The chemical problem at this site on a JAB domain-containing protein from Bacillales was one of mixed character: aromatic and aliphatic side chains lay among acidic and basic ones, beside a strand offering backbone hydrogen bonds. A 91-residue minibinder had to complement them together. All structures and outcomes here were computed, and none came from a binding experiment.

Target sequence: MIPIVRVTLKPENYIMQNENYIFGCEEAAPIFIEEISECAREVISMICLNAQNEILNYSVISLGKVDKVSVDYNVLLTTALLSCAKFIIIGHNHPSNNLKPSQVDIDTTKNIGKLCKIVDVELLDSLIVTPEKKWLSIRSYIKNKGDKFNV

Starting binder: GIDEEIRELEERLKELAREYAELKGEEVDVEGLSPAELANFIGFKLPNPNYSNESTDDSEEAREARRIAREFREAARRYIAAEEERARLRQ

Here is the predicted structure of the unmutated complex.
């Protein structure tokens, strides 16, 4: 007996918002702020976009501190691929209200970007959000310091 | 008609992308880019002077960058709506 299978994502809940497209970090930030900025622990989440920058879904990737060991790359890549995402945006919160990215935050972002590129997915940005509803674009932060992002 | 509107919006998007690239001192060939690639060019590829909402850059360059980005987003949404309308009419 040979199973016939179809792989799909099942929604568990919905985010209510009027805009279905993201064309910049300023438009992505409110979603992450609403969903994770007030979490007591660090949470990493992801927005998947299609080739037209339309939001496909939002998912929580990891709970706990952001570093190479704590990021569940398998969940990230599986979710992006099953979503048929062309682009992703990731975000995580800093419960401390400190917006400054750590070197670990930067390295983790770059590693995610490299892994995504291998499977023809592009990481557009990585955002930090805080309980005070502040946000920072890691892409822009490191570019303004003369460093490279996954360009 | 709808085909002409779509072409006009596509040319508008390219015009805005060239204006933004010039403002940022970047060289880019916009002729081969799709609307989504153009959106990412302005929104995610070139430096954003407002990389956080903790402070606002009030320089003339930053104000102009925000104007161009705002106009681009409006045109992109109109382009997508026009493409959806054209798809509906061709059913």
């Amino acid at each position: 007996m040979i199973p016939i299978v179809r792989v799909t994502l099942k929604p568990e809940n919905y985010i209510m918002q009027n805009e279905n497209y993201i064309f910049g970090c300023e438009e992505a930030a409110p979603i992450f702020i609403e969903e994770i900025s007030e979490c007591a622990r660090e949470v990493i989440s992801m927005i998947c976009l299609n080739a037209q920058n339309e939001i496909l879904n939002y998912s929580v990737i990891s709970l706990g501190k952001v570093d190479k060991v704590s990021v569940d790359y398998n969940v990230l890549l599986t979710t992006a691929l099953l979503s048929c995402a062309k682009f992703i945006i990731i975000g995580h919160n800093h419960p401390s209200n400190n917006l400054k990215p750590s070197q670990v935050d930067i390295d983790t972002t770059k590693n995610i970007g490299k892994l995504c590129k291998i499977v023809d997915v592009e990481l557009l940005d990585s955002l930090i959000v805080t309980p005070e509803k502040k946000w920072l674009s890691i892409r822009s932060y490191i570019k303004n310091k003369g460093d490279k992002f996954n360009v | 008609g709808i085909d002409e509107e779509i072409r006009e919006l596509e040319e508008r998007l390219k015009e805005l992308a060239r204006e933004y690239a010039e403002l940022k001192g970047e060289e880019v060939d916009v002729e081969g880019l799709s609307p989504a690639e153009l959106a990412n060019f302005i929104g995610f590829k070139l430096p954003n002077p407002n990389y956080s909402n903790e402070s606002t850059d009030d320089s003339e360059e930053a104000r102009e960058a925000r104007r161009i980005a705002r106009e681009f987003r409006e045109a992109a949404r109109r382009y997508i709506a026009a493409e959806e309308e054209r798809a509906r009419l061709r059913q």

Each mutant was compared with the parent sequence, the best design up to that point. Residues belong to the binder unless assigned to the target.

## Mutant 1: E54→A

E54→A was predicted to bind much more weakly, with no reliable placement on the target. In the parent, this loop glutamate lay against target L99 and K134. Alanine probably lacked the reach for those contacts, and had no charge to complement the lysine.

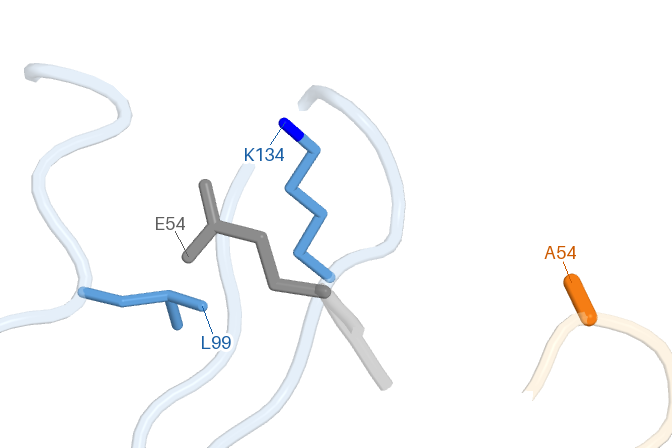
E54→A overlaid on the parent's pose near target L99 and K134, with the old side chain gray, the new one orange and target residues blue. These views use one predicted model apiece and draw its polar contacts as dashes; the text goes by what most predictions agree on, which may be fewer bonds.

## Mutant 2: F44→H + N50→L

Much weaker binding was predicted for F44→H + N50→L, and the model settled on no convincing complex. F44, in helix 2, had nestled among target I22, F23, G24, C25, I89, L124 and D125, whereas loop residue N50 only grazed target E26 and W135. Polar histidine may have suited that largely nonpolar patch poorly, although the mutations were not separated.

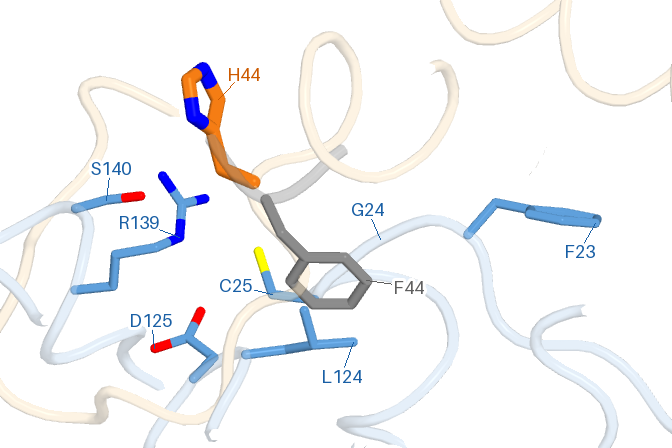
F44→H overlaid on the parent's pose near target F23, G24, C25 and L124.

## Mutant 3: I80→D

With I80→D, the binder was predicted to bind far more weakly, and its position became uncertain. I80, in helix 3, had rested against target Y21 and F23. Aspartate presumably replaced that hydrophobic contact with a charge that was costly to shield from water.

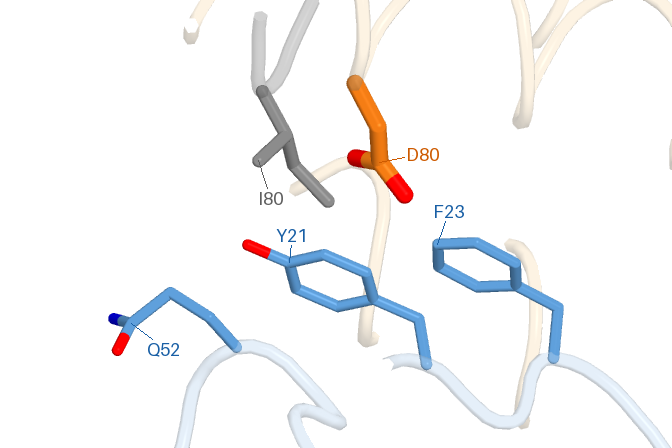
I80→D with target Y21, F23 and Q52.

## Mutant 4: F44→L + R73→K

F44→L + R73→K was predicted to bind much more weakly and could not be docked with confidence. R73, in helix 3, had touched target F23 and formed a salt bridge with target E27. Leucine preserved hydrophobicity and lysine preserved charge, suggesting that shape or reach mattered at one or both positions.

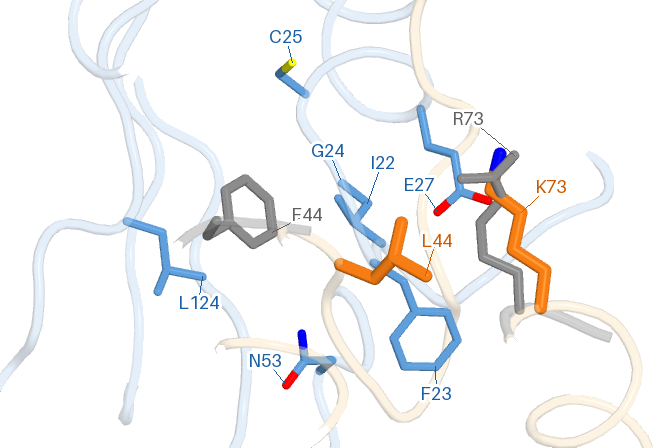
F44→L + R73→K overlaid on the parent's pose near target F23, E27 and L124.

## Mutant 5: A36→P + E84→A

The prediction for A36→P + E84→A was far weaker binding, without a dependable binding mode. A36 had contacted target Q52 from helix 2, while E84, in helix 3, only brushed target Y21. Proline could have distorted helix 2, but the loss of glutamate may also have contributed.

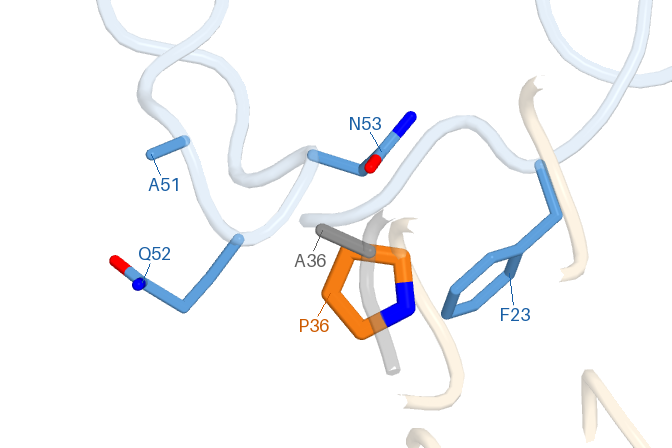
A36→P with target F23, A51, Q52 and N53.

## Mutant 6: N53→W

N53→W was predicted to bind much more weakly, leaving the complex poorly defined. The loop asparagine had lain along target K134 and W135, and its side chain hydrogen-bonded to the backbone of target K133 and W135. Bulky tryptophan probably could not reproduce that close polar fit.

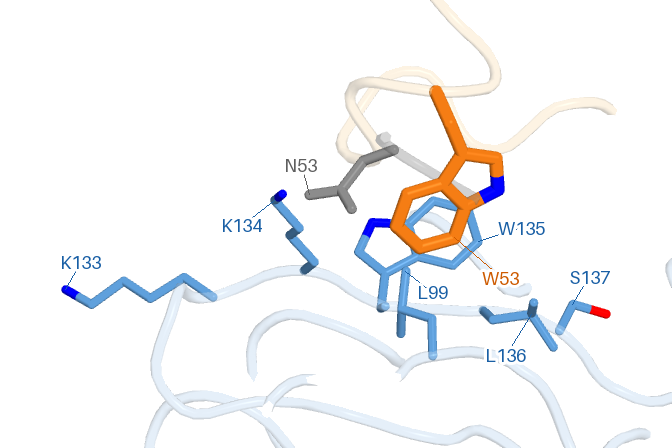
N53→W overlaid on the parent's pose near target K133, K134 and W135.

## Mutant 7: R73→A

For R73→A, predicted binding was far weaker, and no credible arrangement emerged. Alanine could neither pair with target E27 nor offer a long side chain to target F23. This single mutation suggested that R73 mattered in its own right.

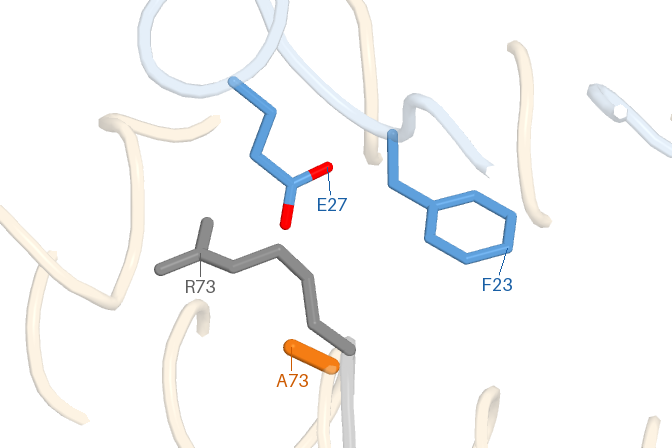
R73→A overlaid on the parent's pose near target F23 and E27.

## Mutant 8: F44→P + S52→L

F44→P + S52→L was predicted to bind much more weakly, with its orientation unresolved. Proline removed the aromatic ring and may have disturbed the backbone hydrogen bond from F44 to target R139. Leucine might also have crowded the loop where S52 had met target L136.

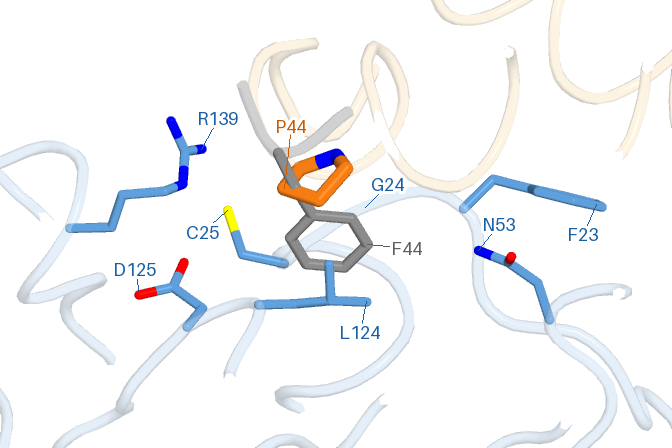
F44→P overlaid on the parent's pose near target F23, L124 and R139.

## Mutant 9: L46→F

Far weaker binding was predicted for L46→F, which had no trustworthy position on the target. L46 had made no consistent target contact, so the contacts did not explain the result. The larger ring may have altered the conformation of its loop.

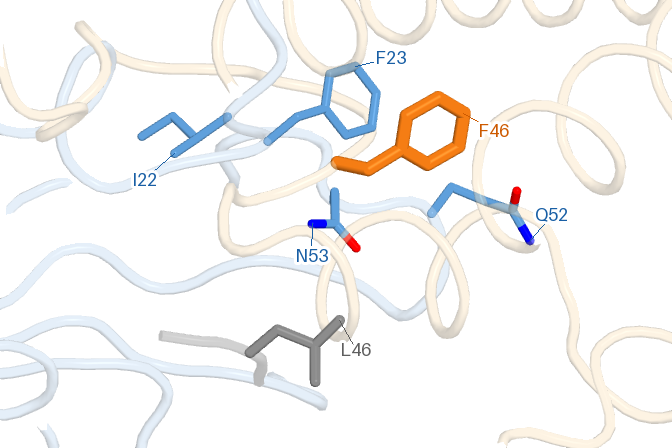
L46→F overlaid on the parent's pose near target I22, F23, Q52 and N53.

## Mutant 10: G43→Y

G43→Y was predicted to bind much more tightly and became the parent sequence. Glycine, in helix 2, had only skimmed target F23, G24 and C25, whereas tyrosine settled against target F23 and G24. The ring probably filled unused space, and replacing glycine may have steadied the helix.

R73 also gained a hydrogen bond to the target F23 backbone. The improvement came although F44 lost contact with target I22 and F23, and N53 lost its backbone pairing with target W135.

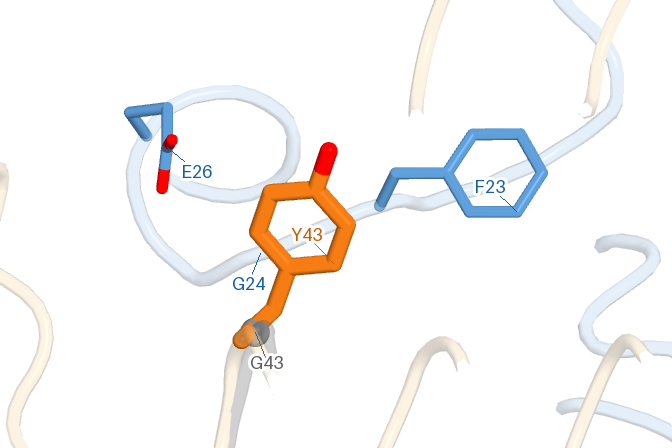
G43→Y with target F23, G24 and E26.

## Mutant 11: Y43→F + R77→P

Y43→F + R77→P was predicted to bind far more weakly than the new parent. Phenylalanine kept the contacts with target F23 and G24, and its backbone gained a hydrogen bond to target R139. Proline still touched target F23 but lost R77's salt bridges with target E19 and E27, and may have bent helix 3. Those changes seemed the likelier cause, though the tyrosine hydroxyl was never tested alone.

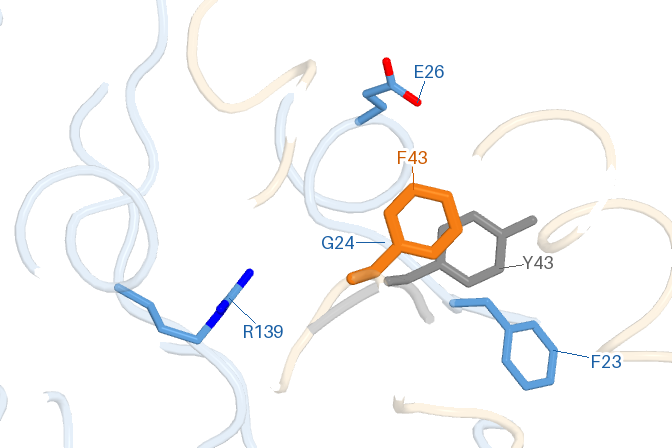
Y43→F with target F23, G24, E26 and R139.

## Mutant 12: Y51→L

Predicted binding was much weaker for Y51→L. Leucine retained the loop tyrosine's contacts with target L136 and S140 and its backbone pairing with target S137, and also reached target Y141. Elsewhere, hydrogen bonds from N48 to target E26 and from S52 to the target W135 backbone disappeared, while N53 regained its backbone pairing. The loop may have shifted, but the contacts did not readily explain so large a loss.

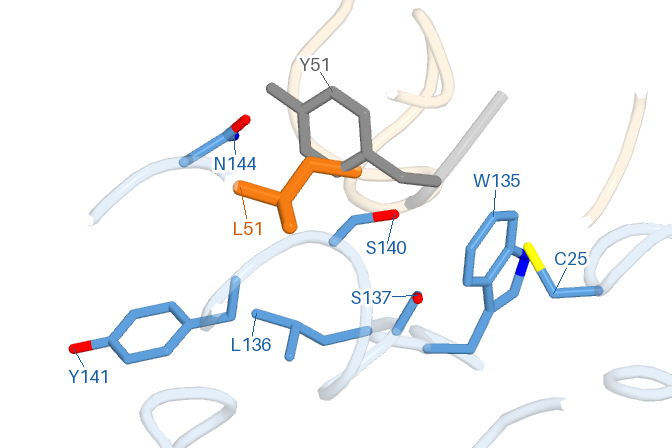
Y51→L with target L136, S137, S140 and Y141.

## Mutant 13: F44→Q + I80→N

F44→Q + I80→N was predicted to bind much more weakly and yielded no reliable complex. Polar amides replaced the side chains that had covered target I89 and L124 (F44) and target Y21 and F23 (I80). Lost hydrophobic contact at either position could have been responsible.

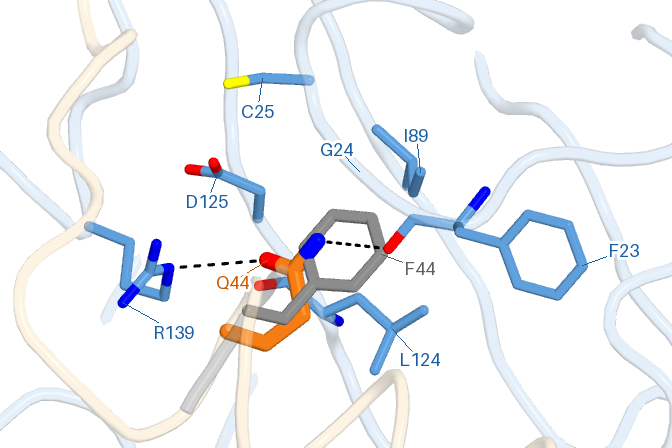
F44→Q with target G24, C25, I89 and L124.

## Mutant 14: A39→N + N50→E

A39→N + N50→E was predicted to bind more tightly, and both mutations were carried forward. In helix 2, N39 kept alanine's contact with target F23 and added a hydrogen bond to its backbone. E50 still touched target E26, but exchanged the parent's hydrogen bond for a close approach of like charges. F44 and R73 regained contact with target F23, while N48 lost its bond to target E26. N39 was the more plausible source of the gain, although neither mutation was isolated.

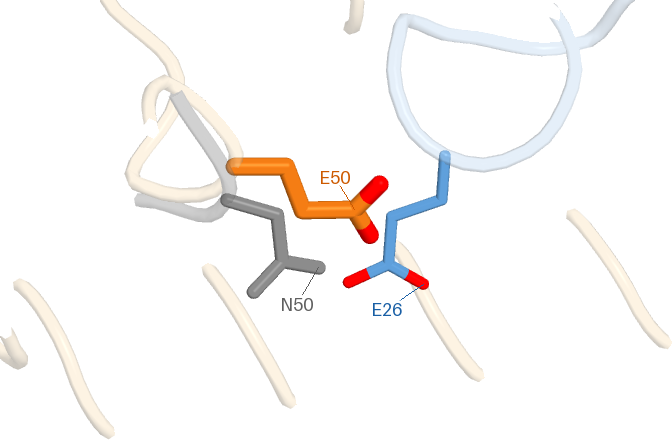
N50→E with target E26.

## Mutant 15: F44→N + E50→Q

For F44→N + E50→Q, the prediction was much weaker binding with no well-defined placement. Glutamine removed the like charge beside target E26, but asparagine removed the ring that had contacted target F23, I89 and L124. Any electrostatic relief was presumably outweighed by that loss.

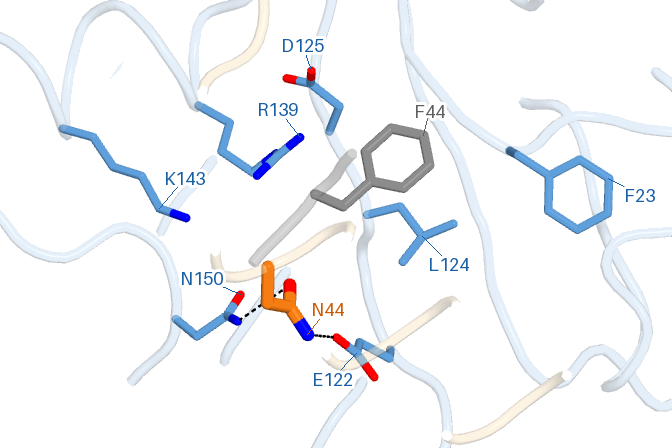
F44→N with target F23, L124, D125 and R139.

## What the predictions favored

The best design was mutant 14, carrying A39→N + G43→Y + N50→E. It had a confidently modelled interface and was predicted to bind much more tightly than the starting binder.

Final sequence: GIDEEIRELEERLKELAREYAELKGEEVDVEGLSPAELNNFIYFKLPNPEYSNESTDDSEEAREARRIAREFREAARRYIAAEEERARLRQ

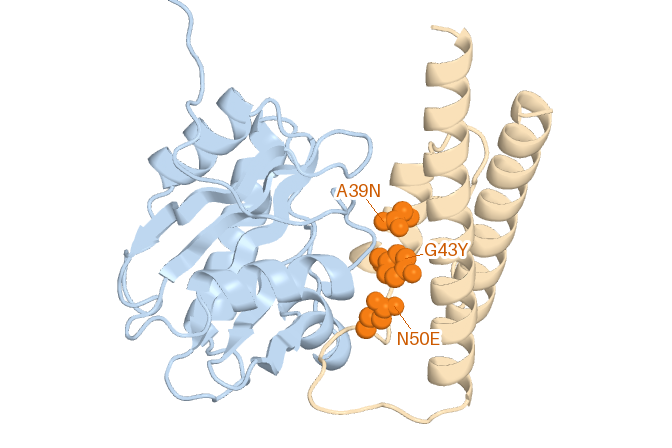
The final complex, with the target pale blue, the binder pale orange and side chains differing from the start as orange spheres.

The predictions favored surrounding target F23 with tyrosine at 43, phenylalanine at 44 and hydrophobic isoleucine at 80, possibly helped by an amide at 39 bonding to the target backbone. Every mutant lacking F44 fared poorly, though each carried a second mutation. Arginines at 73 and 77 complemented target E27 and, for R77, target E19; only R73 was tested alone. In the loop, the predictions favored keeping L46, aromatic Y51, compact polar N53 against the target strand, and acidic E54 beside target K134.

The changes to avoid, on these predictions, were polar side chains at 44 or 80, added bulk at 46 or 53, truncation at 54 or 73 and, more tentatively, proline in the interface helices.